Nanobody mutations at a hydrophobic site on an ArsR family regulator

The site on this bacterial ArsR family transcriptional regulator posed a mixed chemical problem. Leucine, valine and phenylalanine side chains formed a nonpolar surface, but lysines and acidic residues lay among them, so a binder had to cover the former without burying the latter unpaired. Structures and changes in binding alike were computed, and none was measured in the laboratory.

Target sequence: MNDQCCQIFHALGDKTRLKILELLKEKEICVTDICTHFDMTQPSISHHLDILKRAGLVSSEKRGREVYYTFKKDILVECCGKQFSVFDLALKPK

Starting nanobody sequence: QVQLQESGGGLEQAGDSLRLSCAASGLTDDDYYMGWFRQAPGKEREFVAYINWESGSTYYTNSVKGRFTISRDNAKNTVYLQMNSLKPEDTAVYYCARFALEFPGGGLYLRIYWGQGTQVTVSS

Predicted starting complex, target first:
């Protein structure tokens, strides 16, 4: 298992991070809008986003005063395909 | 319910070409992948090629790169696998697959739907 896949699985072990990815599934979203879905501070959400970004699961782009995040779905699918012979599996945090 | 119908399998000689088709019906959303897996006798099912339906990005296993080409027809919800320069090692049952990331119940699933399979046999 390479370092990228280890980082990916670690990043997926948290309910908040999975919800962030679910929000990003259909479209890119700025940090401010992501925060509206949680009862958490923006620094706390930004910490989770940094973990996801270091794992390669999201990318970010500054647009004016906002930072937009995009889910890198292809990275996750490629990692799952290389590590498993069966795609029909579930990952639950904790 | 998603249904997948493969066609195009058959018996070929080494060096020949074959084109597989897979039509999907019963679609649920537009954020998914389609592709091909294969299972040779006595071996586990392995990934061959897939395409990100939204972006059109393609992915191939190393042993087929340069020989196989995956493509799609969005209007027909159909994926194709053009298999050129066939080798006896390509002999397998080829399964069409449609898969997507799902987030049910706060978890993460890579949900996959399989076709029934089509036999490809390549003789030397």
């Amino acid at each position: 298992m390479n370092d990228q896949c280890c980082q990916i699985f670690h990043a997926l072990g948290d309910k908040t991070r999975l919800k962030i990815l679910e929000l990003l599934k259909e479209k890119e979203i700025c940090v401010t809008d992501i925060c509206t879905h949680f009862d958490m501070t923006q620094p706390s959400i930004s910490h989770h986003l940094d973990i996801l970004k270091r794992a390669g699961l999201v990318s970010s782009e500054k647009r004016g005063r906002e930072v937009y995040y995009t889910f890198k779905k292809d990275i996750l699918v490629e990692c799952c395909g290389k590590q498993f012979s069966v795609f029909d599996l579930a990952l639950k945090p904790k | 319910q998603v249904q997948l119908q493969e066609s195009g399998g058959g018996l070929e000689q080494a060096g020949d070409s074959l084109r597989l088709s897979c039509a999907a019906s019963g679609l649920t959303d537009d954020d998914y992948y389609m592709g091909w897996f294969r299972q040779a006798p006595g071996k586990e099912r392995e990934f061959v090629a897939y395409i990100n339906w939204e972006s059109g990005s393609t992915y191939y296993t190393n042993s087929v790169k340069g020989r196989f080409t995956i493509s799609r027809d969005n209007a027909k919800n159909t994926v194709y696998l053009q298999m050129n320069s066939l080798k006896p090692e390509d002999t397998a049952v080829y399964y069409c697959a449609r898969f997507a990331l799902e987030f049910p119940g706060g978890g993460l699933y890579l949900r996959i739907y399989w076709g029934q399979g089509t036999q490809v046999t390549v003789s030397s």

Each step mutated the working design, meaning the best design up to that point, which was initially the starting nanobody.

Asp31→Thr, in CDR1, made for a far worse predicted binder. The aspartate had formed a salt bridge with target Lys73, despite lying near the like charge of target Glu26. The threonine variant could not be placed reliably, suggesting that the salt bridge outweighed that repulsion.

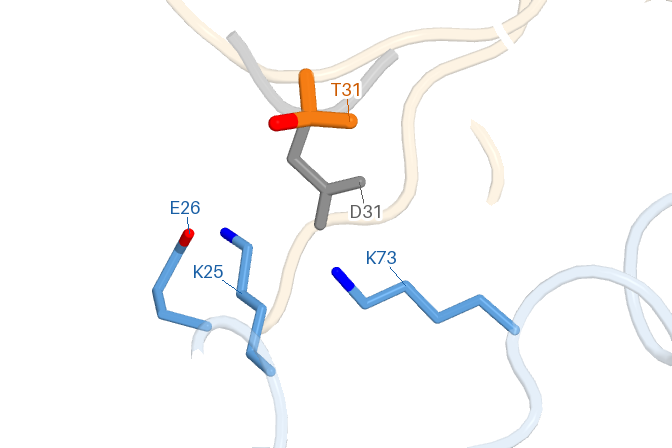
Asp31→Thr beside target Lys25, Glu26 and Lys73, with the old side chain in gray, the new one in orange and target residues in blue. Throughout, dashed lines are the polar contacts of just the one model drawn; the text goes by what most predictions agree on, which may be fewer bonds.

Modelling Asp31→Met suggested much poorer binding, and no dependable complex emerged. Methionine offered more reach than threonine, but likewise had no charge to pair with target Lys73.

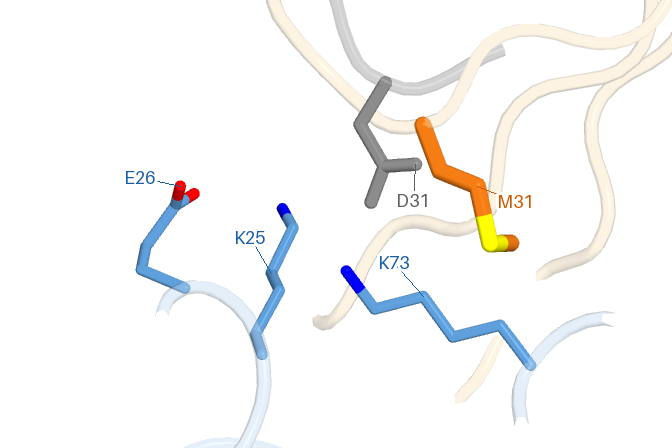
Asp31→Met beside target Lys25, Glu26 and Lys73.

The Phe103→Ile variant was predicted to associate far less readily than the working design. This CDR3 ring had rested against target Leu21, Glu22, Lys25 and Phe71. With isoleucine the binding mode was uncertain, perhaps because a smaller, branched side chain could not cover the same surface.

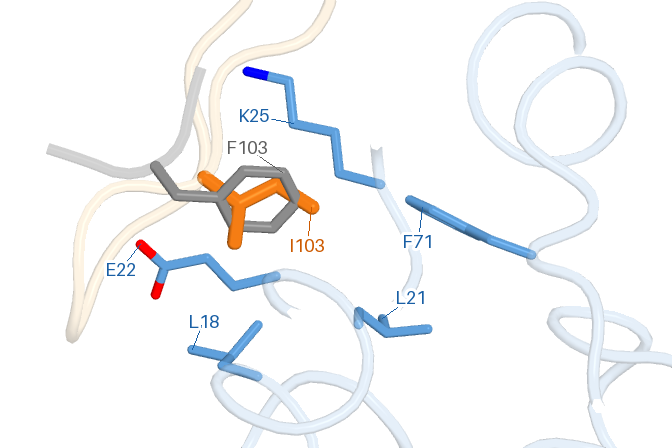
Phe103→Ile among target Leu18, Leu21, Glu22, Lys25 and Phe71.

When Tyr50→Phe and Phe103→Asp were made together, predicted binding fell sharply. The first removed a hydroxyl from a CDR2 ring touching target Val77, while the second put an acid where a ring had met nonpolar residues and Glu22 of the target. The acid seemed the likelier cause, but no reliable structure resulted and neither mutation was tried alone.

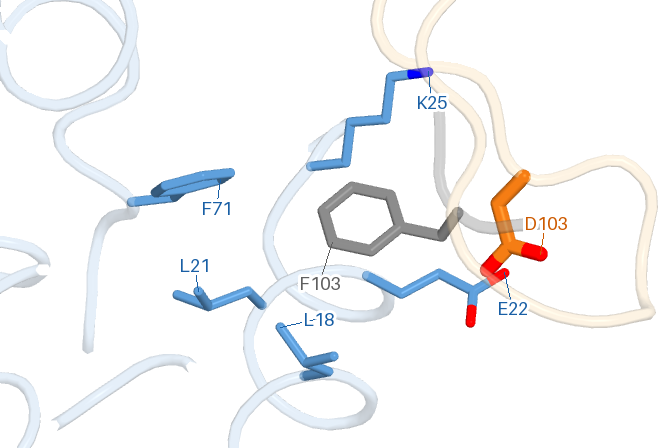
Phe103→Asp, overlaid on the earlier design's pose, among target Leu18, Leu21, Glu22, Lys25 and Phe71.

Asn52→Arg, in CDR2, gave a worse binder in the calculations. Asparagine had hydrogen-bonded to target Asp74. Arginine lay against that residue and formed a salt bridge with it, but also approached target Lys73, whose repulsion may have cost more than the new pairing gained.

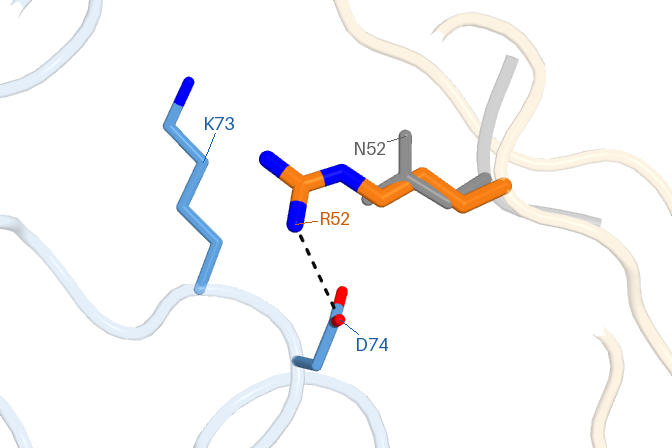
Asn52→Arg beside target Lys73 and Asp74.

Evaluating Asp29→Asn suggested essentially unchanged predicted binding. Neither side chain at this CDR1 position made a lasting contact with the target, which probably explained its tolerance. The working design kept Asp29.

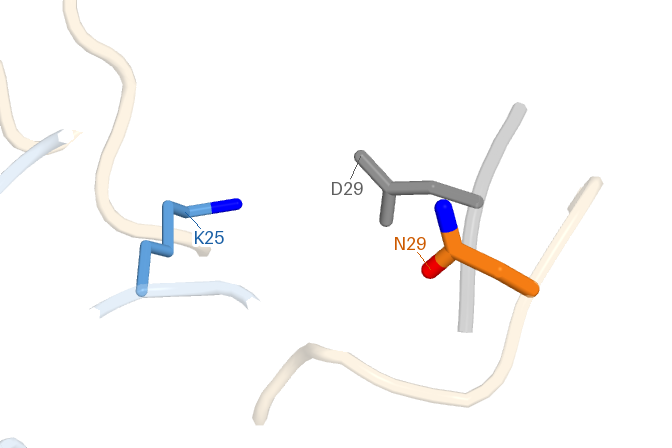
Asp29→Asn, shown with target Lys25.

The variant carrying Phe99→Trp and Gly106→Pro was expected to associate much less readily. In CDR3, Phe99 had contacted target Val77, and Gly106 had only grazed target Leu18 and Pro93. The variant had no well-defined placement, and crowding by the larger ring could not be distinguished from a loop constrained by proline.

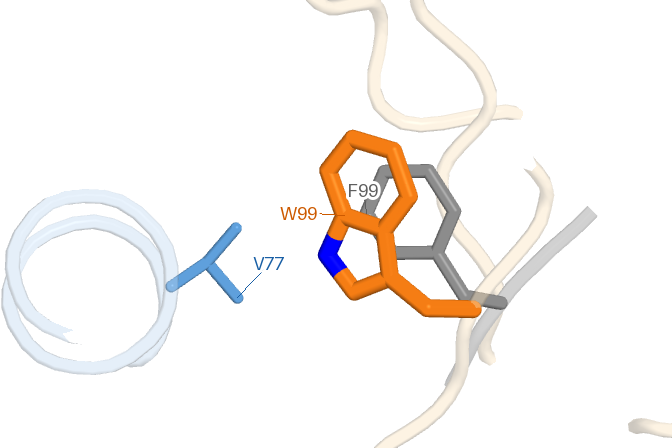
Phe99→Trp beside target Val77.

With Phe103→Tyr, computed binding dropped steeply, and no trustworthy arrangement was found. Only a hydroxyl had been added, so the space by target Leu21 and Phe71 apparently had little room for extra length or polarity.

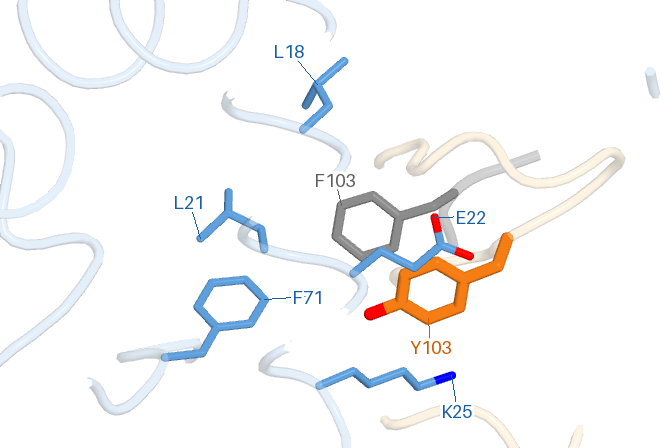
Phe103→Tyr among target Leu18, Leu21, Glu22, Lys25 and Phe71.

Tyr50→Lys produced a far weaker predicted binder, whose position on the target was unresolved. A flexible, charged chain was presumably a poor substitute for the ring against target Val77, even with target Glu78 nearby.

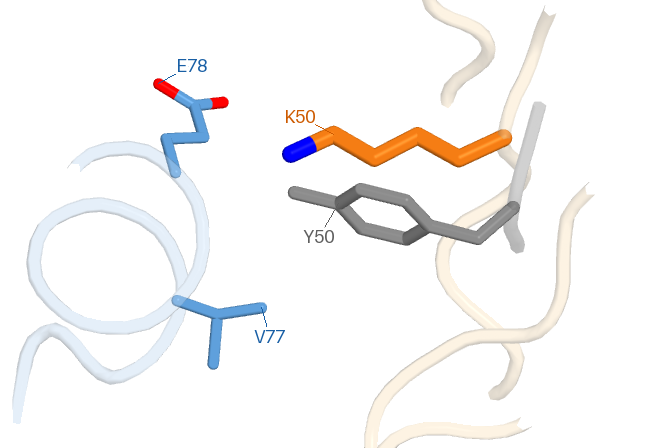
Tyr50→Lys beside target Val77 and Glu78.

Modelling Leu101→Phe, in CDR3, indicated about the same binding, and the mutation was not retained. Phenylalanine preserved the backbone hydrogen bond to target Lys25 and the contacts with target Lys73, Leu76 and Val77, but lost that with Phe71. The nanobody shifted, its Tyr33 gaining a hydrogen bond to the backbone of target Asp74 and its Tyr59 meeting target Glu78. Gains and losses may have cancelled.

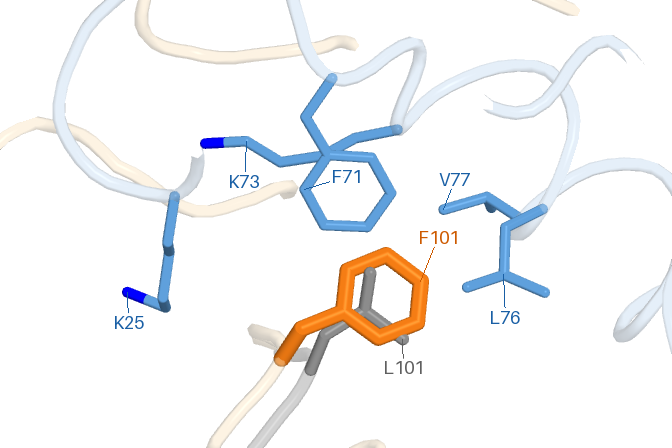
Leu101→Phe among target Lys25, Phe71, Lys73, Leu76 and Val77.

The Tyr33→Leu variant was predicted to bind far less readily and settled into no credible complex. This CDR1 tyrosine had both hydrogen-bonded to target Asp74 and leaned on target Val77. Leucine could at best have replaced the nonpolar contact.

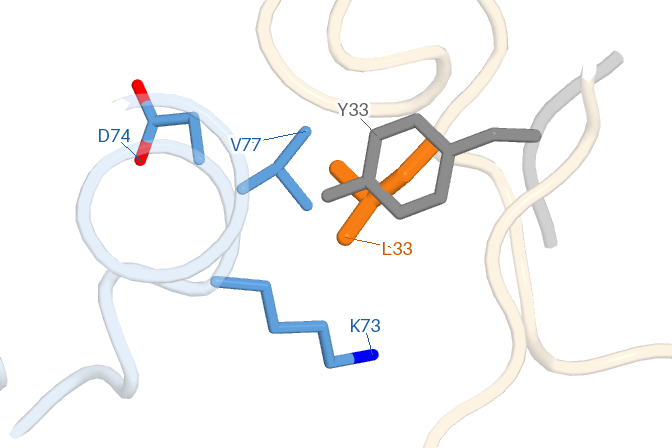
Tyr33→Leu beside target Lys73, Asp74 and Val77.

When Tyr33→Ala was combined with Gly106→Asp, predicted binding went down. Alanine gave up the tyrosine's contacts, while Asp106 formed a salt bridge with target Lys15. The nanobody moved, pairing its Asp30 with target Lys25 and setting its Tyr32 against target Lys73, but bringing its Asp29 near target Glu26. Binder Asp31, Tyr59 and Leu101 lost their respective interactions with target Lys73, Asp74 and Val77. The new salt bridges apparently did not compensate, and the starting nanobody remained the working design.

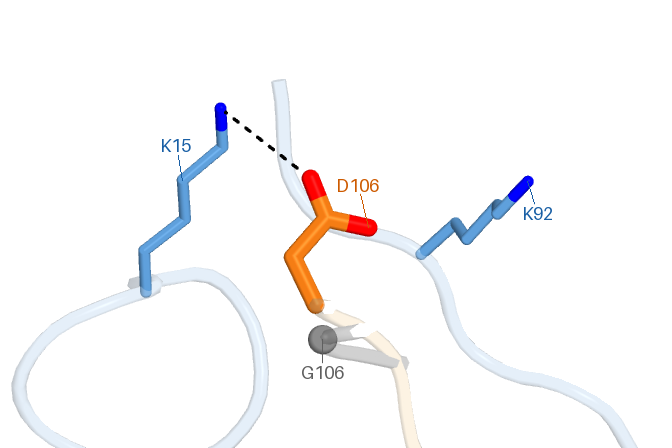
Gly106→Asp, shown with target Lys15 and Lys92.

Tyr109→Lys, in CDR3, made for a better predicted binder and entered the working design. Tyrosine had lain against target Ala90, whereas lysine only brushed target Leu89 and Ala90, and binder Leu110 lost contact with target Phe87. These contacts did not explain the gain.

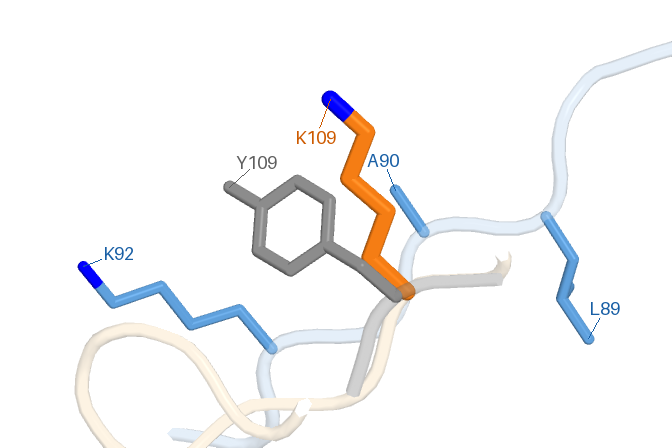
Tyr109→Lys beside target Leu89, Ala90 and Lys92.

Calculations on Leu110→Asn pointed to far poorer binding than that of the new working design. Asparagine touched target Phe87 and binder Trp114 reached target Phe84, but the main-chain hydrogen bond between binder residue 110 and target Leu89 disappeared. Leucine may have helped hold CDR3 in register with that target strand.

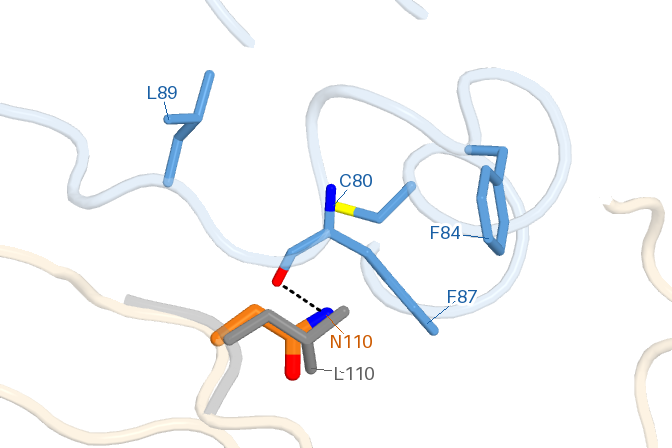
Leu110→Asn among target Cys80, Phe84, Phe87 and Leu89.

The Asp31→Pro variant was expected to associate far less readily, and its placement was uncertain. Like threonine and methionine, proline removed the charge that paired with target Lys73, the simplest explanation common to all three.

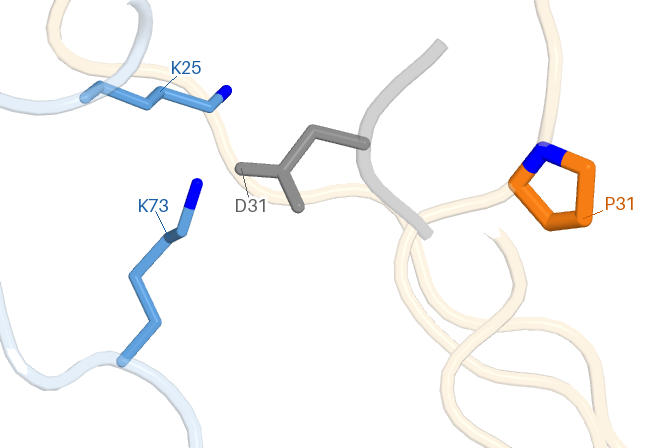
Asp31→Pro, overlaid on the earlier design's pose, beside target Lys25 and Lys73.

With Leu101→Ile, predicted binding went up, and the mutation was carried forward alongside Lys109. Isoleucine kept the backbone hydrogen bond to target Lys25 and still met target Lys73, Leu76 and Val77, though not Phe71. Binder Tyr33 gained a hydrogen bond to the backbone of target Asp74, and binder Leu108 exchanged target Leu12 for Leu76. Because phenylalanine had yielded the same Tyr33 bond without benefit, the difference may have lain in how the β-branched side chain fitted.

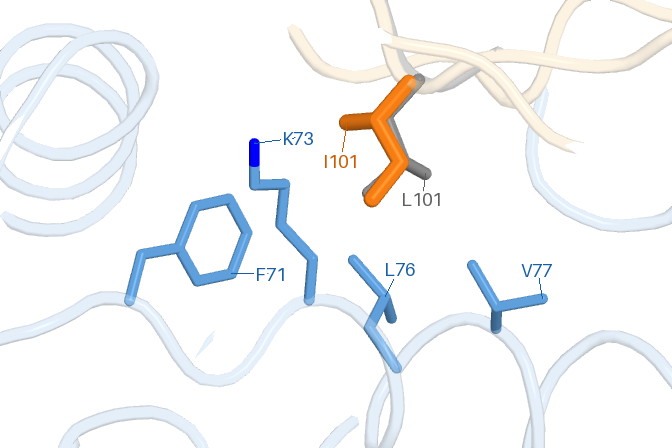
Leu101→Ile among target Phe71, Lys73, Leu76 and Val77.

Glu54→Lys and Ile101→Phe together gave a better predicted binder, and both were kept. In CDR2, Glu54 had formed a salt bridge with target Lys73, whereas Lys54 only skimmed target Glu26. Phe101 retained the contacts with target Lys73, Leu76 and Val77 but not the hydrogen bond to Lys25. Binder Phe103 parted from target Phe71, and binder Leu108 from target Leu76. Meanwhile binder Phe37 reached target Val86, and binder Phe47 and Tyr50 met target Phe87. This added nonpolar coverage may have accounted for the gain, but neither mutation was isolated in this background.

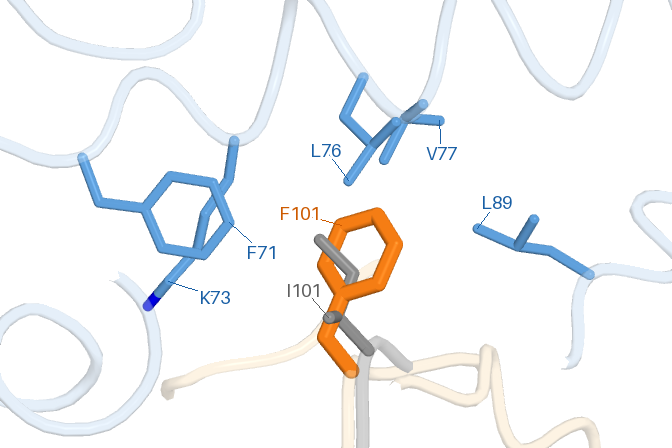
Ile101→Phe among target Phe71, Lys73, Leu76, Val77 and Leu89.

That step yielded the best design overall, which differed from the start by Glu54→Lys, Leu101→Phe and Tyr109→Lys. It was predicted to bind far better than the starting nanobody, through a confidently modelled interface.

Final nanobody sequence: QVQLQESGGGLEQAGDSLRLSCAASGLTDDDYYMGWFRQAPGKEREFVAYINWKSGSTYYTNSVKGRFTISRDNAKNTVYLQMNSLKPEDTAVYYCARFAFEFPGGGLKLRIYWGQGTQVTVSS

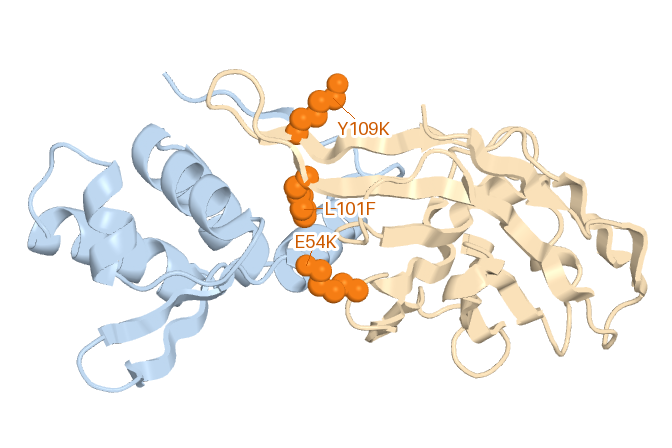
The final complex, with the target in pale blue, the binder in pale orange and the side chains of binder Lys54, Phe101 and Lys109 as orange spheres.

On the polar side of the site, the predictions favored aspartate at binder position 31, which finally paired with target Lys25 and Lys73, together with binder Tyr33 and Asn52 as hydrogen-bond partners for target Asp74. On the nonpolar side they favored phenylalanine at 103 against the target helix bearing Leu21, an aromatic ring at 50 by target Val77, and a hydrophobic residue at 101, where several shapes were accommodated. Binder Leu108 and Leu110 combined nonpolar contact with main-chain bonds to target Leu91 and Leu89, while binder Phe37, Phe47 and Ile112 helped cover target Phe87. Lysine was favored at 109 and, in company with Phe101, at 54, although neither made substantial contact. The predictions argued against neutralizing Asp31, replacing the rings at 33 or 103, placing a positive charge at 50 or 52, and making position 110 polar. New salt bridges did not raise predicted binding where they came at the expense of existing interactions.